A nanobody against a Streptomyces LexA repressor DNA-binding domain-containing protein

The site posed a problem of mixed chemistry. Its largely helical surface set aromatic and aliphatic side chains beside charged groups and exposed backbone, so a binder had to cover greasy patches without leaving nearby polar atoms unpaired. The target was a LexA repressor DNA-binding domain-containing protein from Streptomyces sp. L-9-10, and the binder was a 125-residue nanobody. All structures and binding outcomes here were computed, and none was measured.

Target sequence: MPRGLSDEYLAFLSAVYVRVVEVGQRAPIQDLEQVTGTKQATLKGHLRAARQRGFLTKVEGKAGGQLTDKAHNILKRIQPGGTTAEDAR

Starting nanobody: QVQLVESGGGSVQAGGSLRLSCAASGSISSIQVMGWFRQAPGKEREGVAALYILIDMTYYANSVKGRFTVSLDNAKNTVYLQMNSLKPEDTALYYCAARGRALLLRFGEEDFDYWGQGTQVTVSA

Computed backbone of the complex, before any changes:
């Protein structure tokens, strides 16, 4: 059971990832590492978890995906005022 | 490499409003989070509000929810803090801060890389 992978964290990470893919120039995981400060191997596992738990769709054979309604609803709930989520490393 | 300049502070009576501005310059393309902190006399500096620029998400301290609003003017590279219904307890030196990494949901002052000089807000009873 992942203690540091809350629904809020995975929804947030998914939103940043979608945006990084949209505006990124080259390697989305490298861009995501730069903007988050989290190691690439950790991010790959977290994105896998985000897809498995229904926050981010997958694109066959490619980086990317779209936010699901589940992710959108969580992000709406934590604004304004935000819900603190445990950071991942 | 990033310079932040606050403005808009001043004195106001309780119930009044002020809008603070934070103009960013330099290597600003790497900035992912802009925040506002404040320090009242004799107290530690505390986070007030933050804006996650890439996904346009905001966060507010409980003490200011519903009264303060953070916003961004991309054309001017300026973040604003609209402060309404001001109380004497809001009296403090207000700082703009920025960080180059979107550290998830963390608002400690140790997480911010760049700081402005501060602008004084004084609210009279």
């Amino acid at each position: 059971m992942p203690r540091g992978l809350s629904d809020e964290y995975l929804a947030f990470l998914s939103a940043v990832y979608v945006r990084v893919v949209e505006v990124g120039q080259r390697a989305p995981i490298q861009d995501l590492e730069q903007v988050t400060g989290t190691k690439q191997a950790t991010l790959k596992g977290h994105l896998r978890a985000a897809r498995q738990r229904g926050f981010l769709t997958k694109v066959e054979g490619k980086a990317g995906g779209q936010l699901t309604d589940k992710a959108h609803n969580i992000l709406k709930r934590i604004q304004p005022g935000g819900t603190t989520a445990e950071d991942a490393r | 490499q990033v310079q932040l300049v606050e403005s808009g502070g001043g004195s106001v009576q309780a119930g009044g409003s002020l809008r603070l501005s934070c103009a960013a310059s330099g290597s600003i393309s790497s900035i992912q989070v802009m925040g506002w902190f404040r320090q009242a006399p004799g107290k530690e500096r505390e986070g007030v509000a933050a804006l996650y620029i890439l996904i346009d998400m905001t966060y507010y301290a409980n003490s200011v929810k519903g009264r303060f609003t953070v916003s961004l003017d991309n054309a001017k590279n300026t973040v604003y803090l609209q402060m309404n219904s001001l109380k004497p307890e809001d009296t403090a030196l207000y700082y703009c801060a920025a960080r180059g990494r979107a550290l998830l949901l963390r608002f400690g002052e140790e997480d911010f890389d760049y700081w402005g000089q501060g602008t004084q807000v004084t609210v009279s009873a």

Residues are numbered sequentially along each chain, without an antibody numbering scheme. At the start, the binder's CDR2 lay against the target's Phe12, Ala15, Val16, Arg19, Ile78 and Gln79. Its CDR3 touched the target's Tyr9 and Phe12 and hydrogen bonded to the backbone of Gln34 and Val35. Every mutation was made in the binder, and each mutant was built on and compared with the best design so far, called the baseline.

Mutant 1. Given leucine 54 to tryptophan in CDR2 and arginine 101 to leucine in CDR3, the model expected diminished binding. Leu54 had rested against the target's Arg19 and hydrogen bonded to it through its own backbone, while Arg101 had bonded to the backbone of target Gln34. No reliable pose emerged. The indole may have been too bulky, and a leucine side chain cannot donate a hydrogen bond, but the two effects could not be separated.

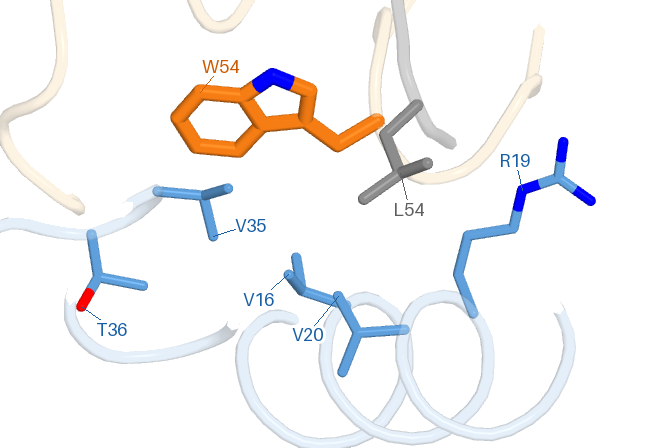
Leucine 54 to tryptophan near target Val16, Arg19 and Val35, with the old side chain gray, the new one orange and target residues blue. Only one of the repeated predictions is pictured each time, with dashes for its possible hydrogen bonds; only those that persist from model to model count as bonds in the text.

Mutant 2. Carrying leucine 54 to alanine and tyrosine 59 to aspartate, both in CDR2, the binder was predicted to attach less firmly. Tyr59 had only grazed the target's Gly82 and Thr84. The complex could not be placed with confidence, though alanine plausibly removed most of the surface that Leu54 had offered to target Arg19.

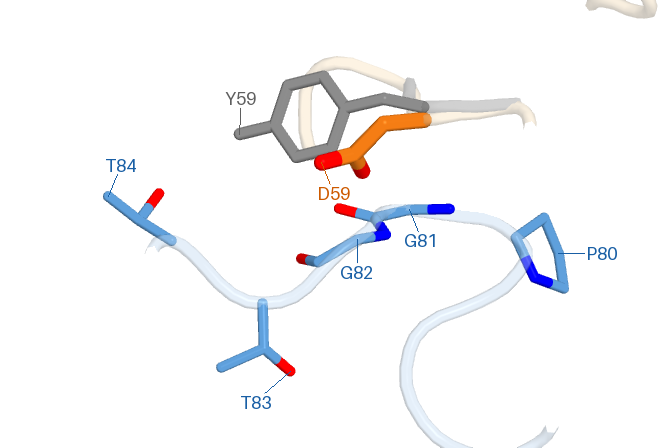
Tyrosine 59 to aspartate, laid onto the earlier pose, near target Pro80 to Thr84.

Mutant 3. The combination of glutamine 32 to leucine, leucine 54 to aspartate, alanine 102 to valine and leucine 105 to glutamine weakened the predicted interaction. Gln32 in CDR1 and Ala102 in CDR3 had both met the target's Val35, and Leu105 had lain on its Phe12 and Ala85. Aspartate might have paired with target Arg19, but no dependable pose appeared. Exchanging two packing leucines for polar residues was one possible cost.

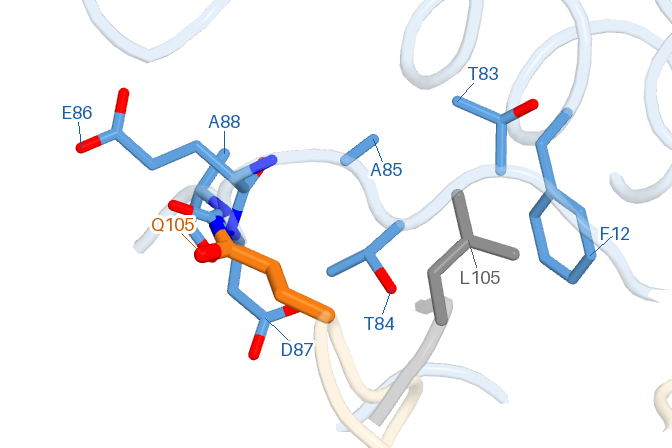
Leucine 105 to glutamine, laid onto the earlier pose, near target Phe12 and Ala85.

Mutant 4. Upon mutation of tyrosine 52 to histidine and leucine 105 to tyrosine, the complex was predicted to form about as readily. His52 in CDR2 kept its predecessor's contact with target Phe12, while Tyr105 kept Phe12 and exchanged the target's Ala85 for Tyr9. The pose shifted, and binder Met57 left target Phe12 and reached Leu75. Gains and losses seemed to balance, and the baseline stood.

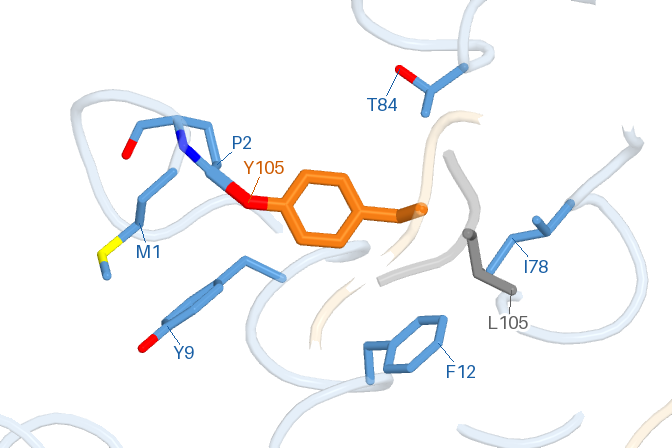
Leucine 105 to tyrosine near target Tyr9 and Phe12, with the old binder laid onto the new pose.

Mutant 5. Predicted affinity for methionine 57 to histidine with alanine 102 to leucine was essentially unaltered. Met57 had spanned the target's Phe12, Ile78 and Gln79, whereas histidine only brushed Leu75. In a shifted pose, Leu102 lost the backbone bond to target Val35 but packed against Phe12 and Val16, and binder Phe107 reached target Pro80. New hydrophobic contact may have offset the losses. Neither mutation was kept.

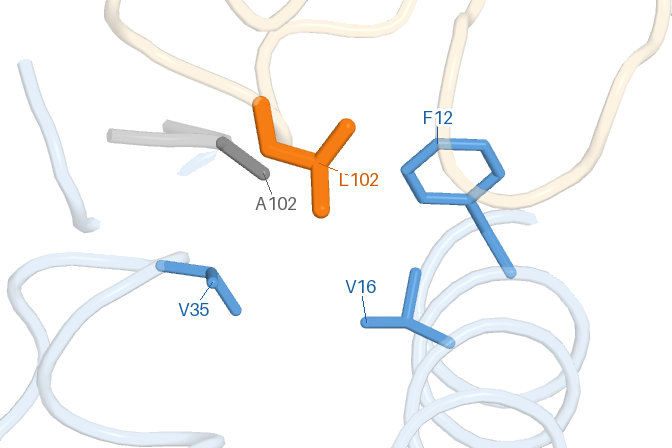
Alanine 102 to leucine among target Phe12, Val16 and Val35.

Mutant 6. With aspartate 56 to phenylalanine in CDR2 and arginine 106 to glycine in CDR3, the binder was expected to bind much as before. Asp56 had skimmed the target's Gln79, and Arg106 had no lasting contact. The pose was different, yet Phe56 only grazed target Arg19 and Gly106 only grazed Thr84. Both positions appeared peripheral, and the baseline was unchanged.

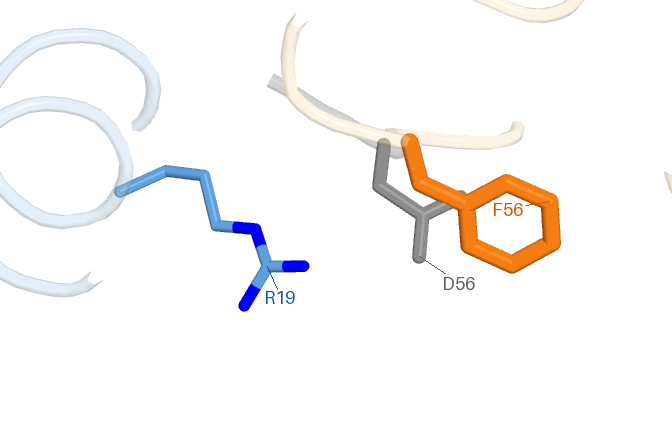
Aspartate 56 to phenylalanine near target Arg19, with the old binder laid onto the new pose.

Mutant 7. Given isoleucine 55 to proline, glycine 100 to glutamine, leucine 103 to asparagine and leucine 105 to phenylalanine, the model expected weaker binding. Ile55 in CDR2 had covered the target's Phe12, Ala15 and Val16, while Gly100 and Leu103 had been marginal. No convincing pose remained. Proline could have bent CDR2 away from that hydrophobic patch, although any of the mutations might have contributed.

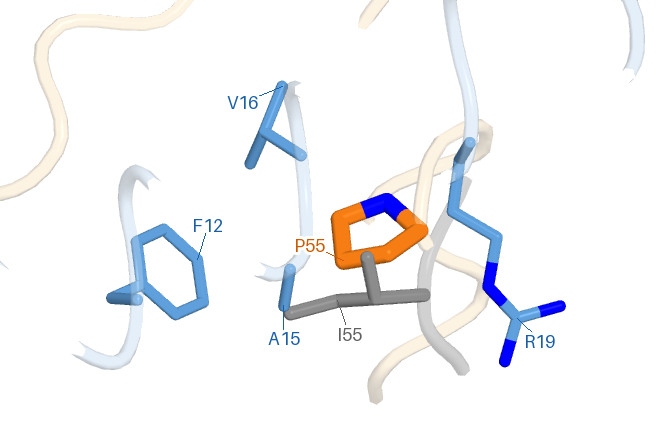
Isoleucine 55 to proline near target Phe12, Ala15, Val16 and Arg19.

Mutant 8. Carrying aspartate 56 to glutamate and leucine 103 to arginine, the binder was predicted to attach more firmly. Glu56 stayed at the fringe by target Gln79. Leu103 had scarcely reached the target's Thr36, but arginine hydrogen bonded to the backbone of Thr36 and Gly37. Carbonyls at a helix end suit a guanidinium group, which made this the likelier source of the gain. As the pose shifted, binder Ile55 gained target Arg19, Arg101 gained target Thr36, and Leu105 lost target Phe12. Both mutations entered the baseline.

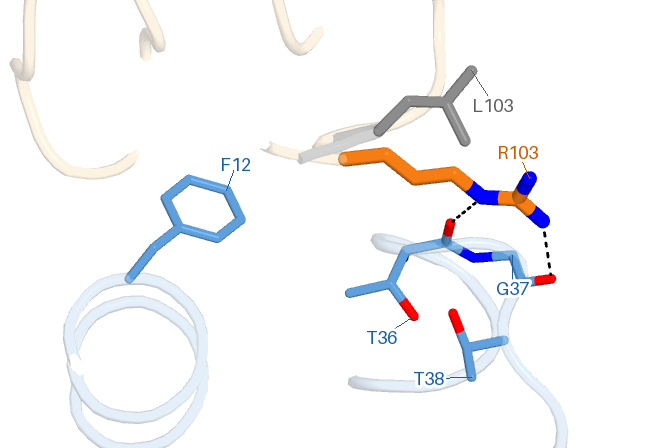
Leucine 103 to arginine near target Thr36, Gly37 and Thr38.

Mutant 9. The pairing of leucine 54 to methionine and glycine 100 to proline left the predicted interaction about where it was. Leu54 had only packed against target Arg19 in this baseline, whereas Met54 also made the backbone bond and extended to the target's Val20 and Val35. Pro100, like glycine, hardly met Val35. A flexible hydrophobic chain seemed acceptable at 54, but the added contacts brought no evident benefit, and the pair was dropped.

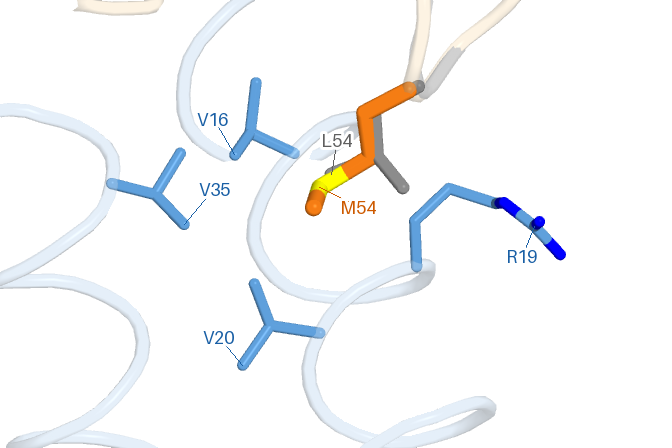
Leucine 54 to methionine among target Val16, Arg19, Val20 and Val35.

Mutant 10. Upon mutation of isoleucine 55 to aspartate and phenylalanine 107 to valine, the complex was predicted to form far less readily. Ile55 had touched the target's Phe12, Ala15, Val16 and Arg19, while Phe107 in CDR3 had no consistent partner. The mutant found no reliable pose. Stripping water from a carboxylate against a mostly nonpolar patch was the probable penalty, even with an arginine nearby.

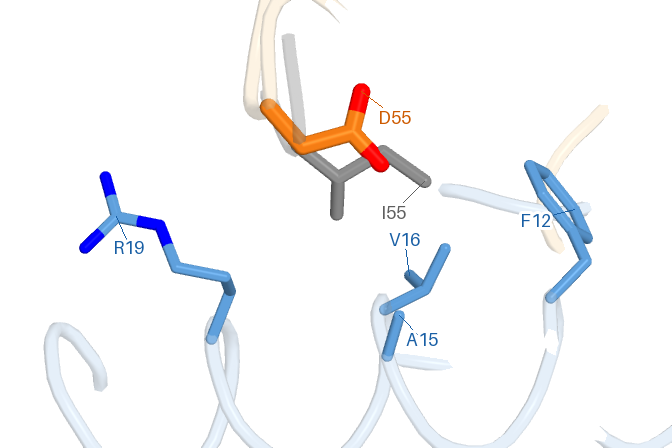
Isoleucine 55 to aspartate, laid onto the earlier pose, near target Phe12, Ala15, Val16 and Arg19.

Mutant 11. Predicted affinity for arginine 101 to histidine with leucine 104 to phenylalanine, both in CDR3, was improved. The pose shifted, and His101 gave up arginine's bond to the backbone of target Gln34, only skimming Gln34, Val35 and Thr36. Phe104 met the same target residues as leucine had: Glu8, Tyr9 and Phe12. A broader ring may have fitted those aromatic neighbours better, but the contacts alone did not explain the gain. Both mutations were carried forward.

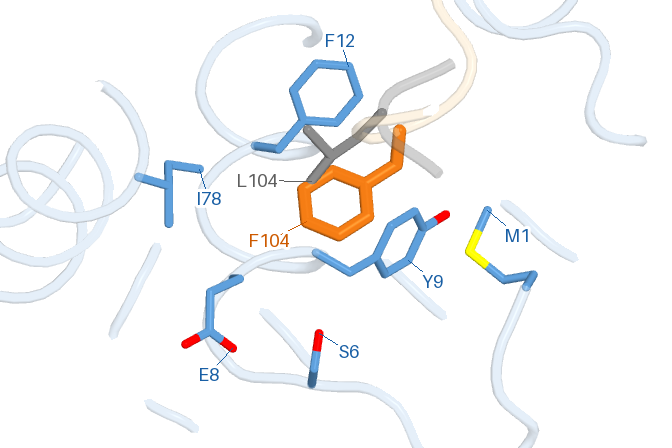
Leucine 104 to phenylalanine near target Glu8, Tyr9 and Phe12.

Mutant 12. With isoleucine 55 to phenylalanine, tyrosine 59 to glycine, phenylalanine 104 to proline and leucine 105 to glutamine, the binder was expected to bind far less readily. Ile55 and Phe104 had both lain against target Phe12, Tyr59 had rested on target Pro80, and Leu105 had been marginal. No pose was trustworthy. Several packing surfaces changed together, so none could be blamed alone.

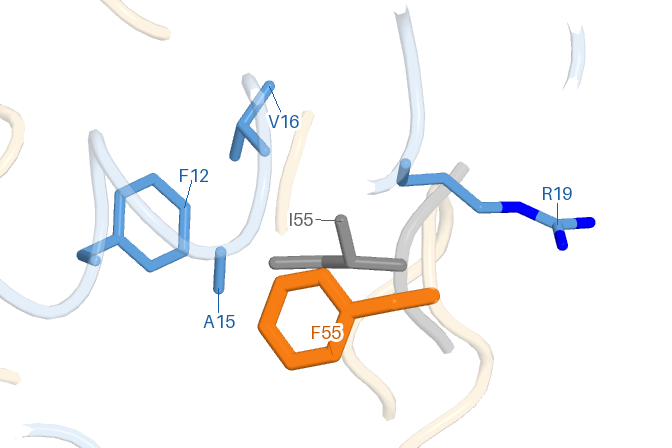
Isoleucine 55 to phenylalanine near target Phe12, Ala15, Val16 and Arg19.

Mutant 13. Given leucine 54 to alanine and leucine 105 to tyrosine, the model expected greatly diminished binding. Leu54 had both packed on and bonded to target Arg19, while Leu105 only grazed target Ile78. The complex had no credible pose. Tyrosine at 105 had been tolerated in mutant 4, on an earlier baseline, so suspicion fell on the shortened side chain at 54.

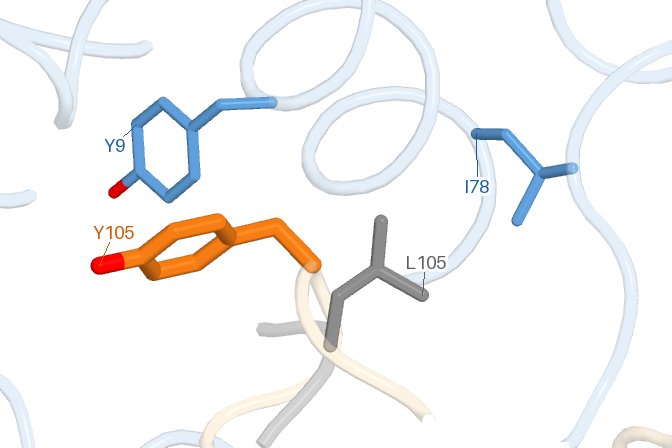
Leucine 105 to tyrosine near target Tyr9 and Ile78.

Mutant 14. Carrying leucine 54 to tyrosine and isoleucine 55 to valine, the binder was predicted to attach much less firmly. The original pair had covered the target helix from Phe12 to Arg19, and the mutant could not be placed confidently. Both replacements still offered nonpolar surface, which suggested that size and shape mattered here as well as greasiness.

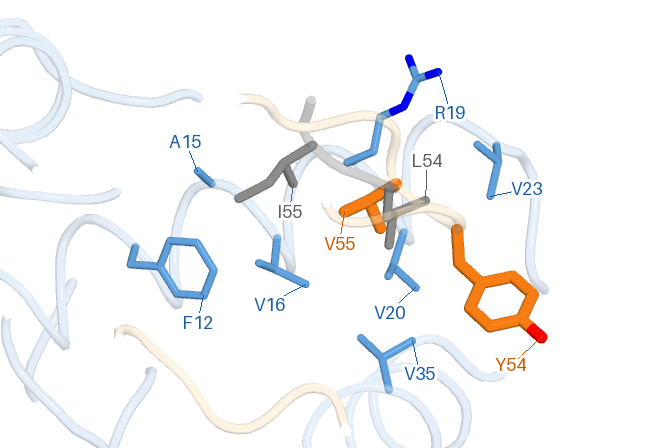
Leucine 54 to tyrosine and isoleucine 55 to valine near target Phe12, Val16, Arg19 and Val20.

Mutant 15. Together, tyrosine 52 to arginine, leucine 54 to isoleucine, threonine 58 to asparagine and phenylalanine 104 to asparagine sharply weakened the predicted interaction. Tyr52 and Phe104 had both contacted target Phe12, Leu54 had held target Arg19, and Thr58 in CDR2 had been peripheral. No firm pose emerged. Replacing both rings with polar groups probably left Phe12 poorly covered, and the effect of isoleucine could not be judged separately.

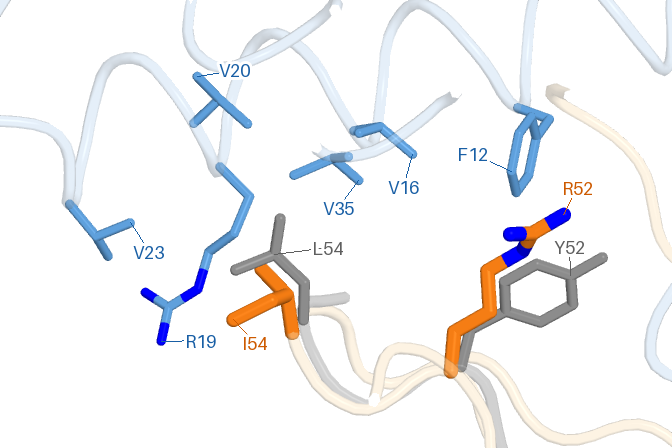
Leucine 54 to isoleucine and tyrosine 52 to arginine, laid onto the earlier pose, near target Phe12, Val16 and Arg19.

Mutant 16. Upon mutation of threonine 58 to leucine and alanine 102 to leucine, the complex was predicted to form less readily. Leu58 remained at the margin, brushing the target's Pro80 as well as Gln79. Leu102 kept the backbone bond to target Val35 but moved its packing from Val35 to Val16. These small differences did not account for the loss, particularly as Leu102 had been tolerated in mutant 5.

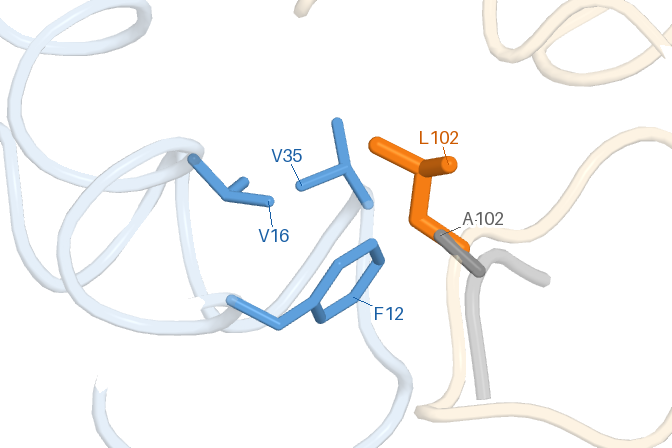
Alanine 102 to leucine beside target Phe12, Val16 and Val35.

Mutant 17. Predicted affinity for threonine 58 to alanine, arginine 99 to histidine, leucine 105 to proline and phenylalanine 107 to isoleucine was greatly improved. Leu105 had hardly reached target Ile78, whereas Pro105 packed against target Phe12. Binder His101 now bonded to the backbone of target Gln34 and lay against Thr36 and Gly37. Ala58 stayed marginal, and positions 99 and 107 in CDR3 still had no steady partner. Proline sits well on aromatic faces and may have stiffened the loop, but no mutant isolated its effect. All four mutations joined the baseline.

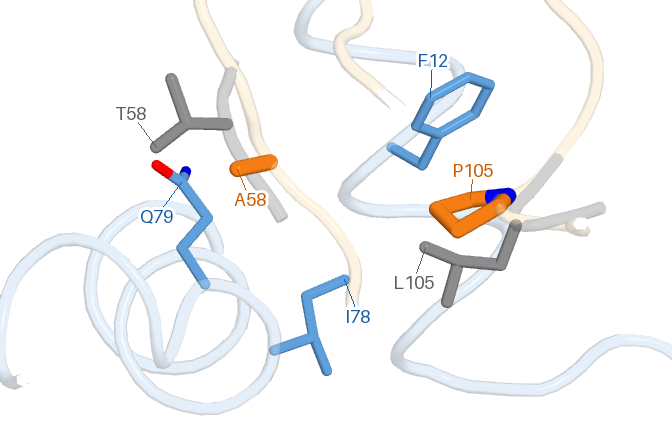
Threonine 58 to alanine and leucine 105 to proline near target Phe12, Ile78 and Gln79.

Mutant 18. With isoleucine 55 to valine and arginine 106 to serine, the binder was expected to bind far less readily. Val55 kept the target's Ala15 and Val16 but no longer reached Phe12. The pose shifted, with binder Met57 gaining target Leu75 and framework Tyr60 losing target Pro80. Neither residue at 106 had a steady contact, so the methyl group missing from 55 was the likelier cause.

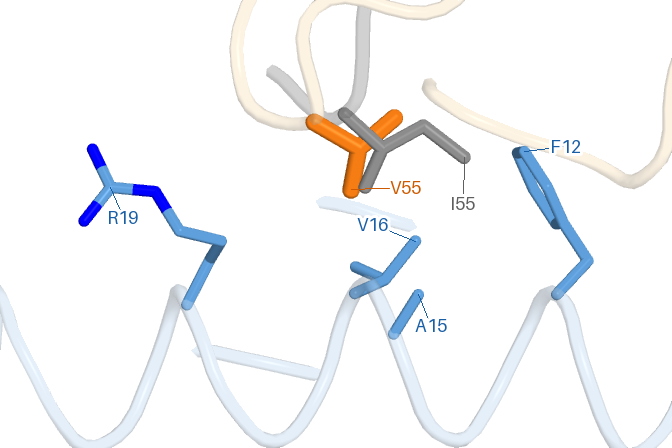
Isoleucine 55 to valine near target Phe12, Ala15, Val16 and Arg19.

Mutant 19. Given leucine 54 to asparagine, methionine 57 to proline, glycine 100 to lysine and phenylalanine 104 to valine, the model expected much weaker binding. Leu54 had packed against target Arg19, Met57 and Phe104 had flanked target Phe12, and Gly100 had lain close to target Gln34 and Val35. No reliable pose was found, plausibly because so much hydrophobic surface was lost at once.

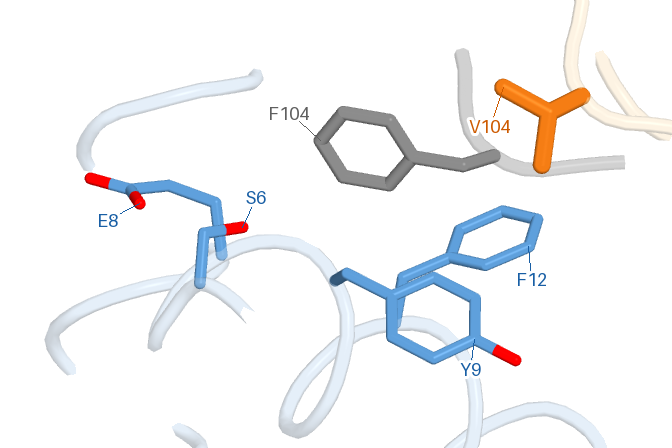
Phenylalanine 104 to valine, laid onto the earlier pose, near target Ser6, Glu8, Tyr9 and Phe12.

The best design was mutant 17, which combined Glu56, Ala58, His99, His101, Arg103, Phe104, Pro105 and Ile107. It was predicted to bind far better than the starting nanobody, although its modelled interface was only moderately confident.

Final nanobody: QVQLVESGGGSVQAGGSLRLSCAASGSISSIQVMGWFRQAPGKEREGVAALYILIEMAYYANSVKGRFTVSLDNAKNTVYLQMNSLKPEDTALYYCAAHGHARFPRIGEEDFDYWGQGTQVTVSA

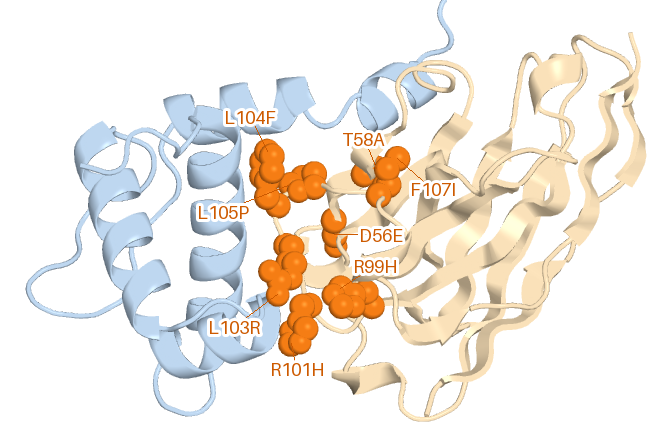
The whole final complex, with the target pale blue, the binder pale orange and side chains that differ from the start as orange spheres.

The predictions favored a close hydrophobic fit around the target's Phe12, supplied by binder Tyr52, Ile55, Met57, Phe104 and Pro105. Every mutant that replaced Ile55 fared worse, and Leu54 beside target Arg19 was matched only by a mutant carrying methionine. An aromatic ring suited 104, and proline suited 105. Along the target's Gln34 to Gly37, the predictions favored hydrogen bonds to backbone, from His101 and the main chain of a small residue at 102. Arg103 arrived with a gain, though its bonds were not among the final design's main contacts. Binder Gln32 on target Val35 and Tyr60 on target Pro80 completed the rim, while 56 and 106 appeared to offer more freedom.

Because mutations always came in groups, these preferences remained inferences. The predictions weighed against shortening, adding aromatic bulk or introducing polarity at 54 and 55, and against small or polar residues at 104.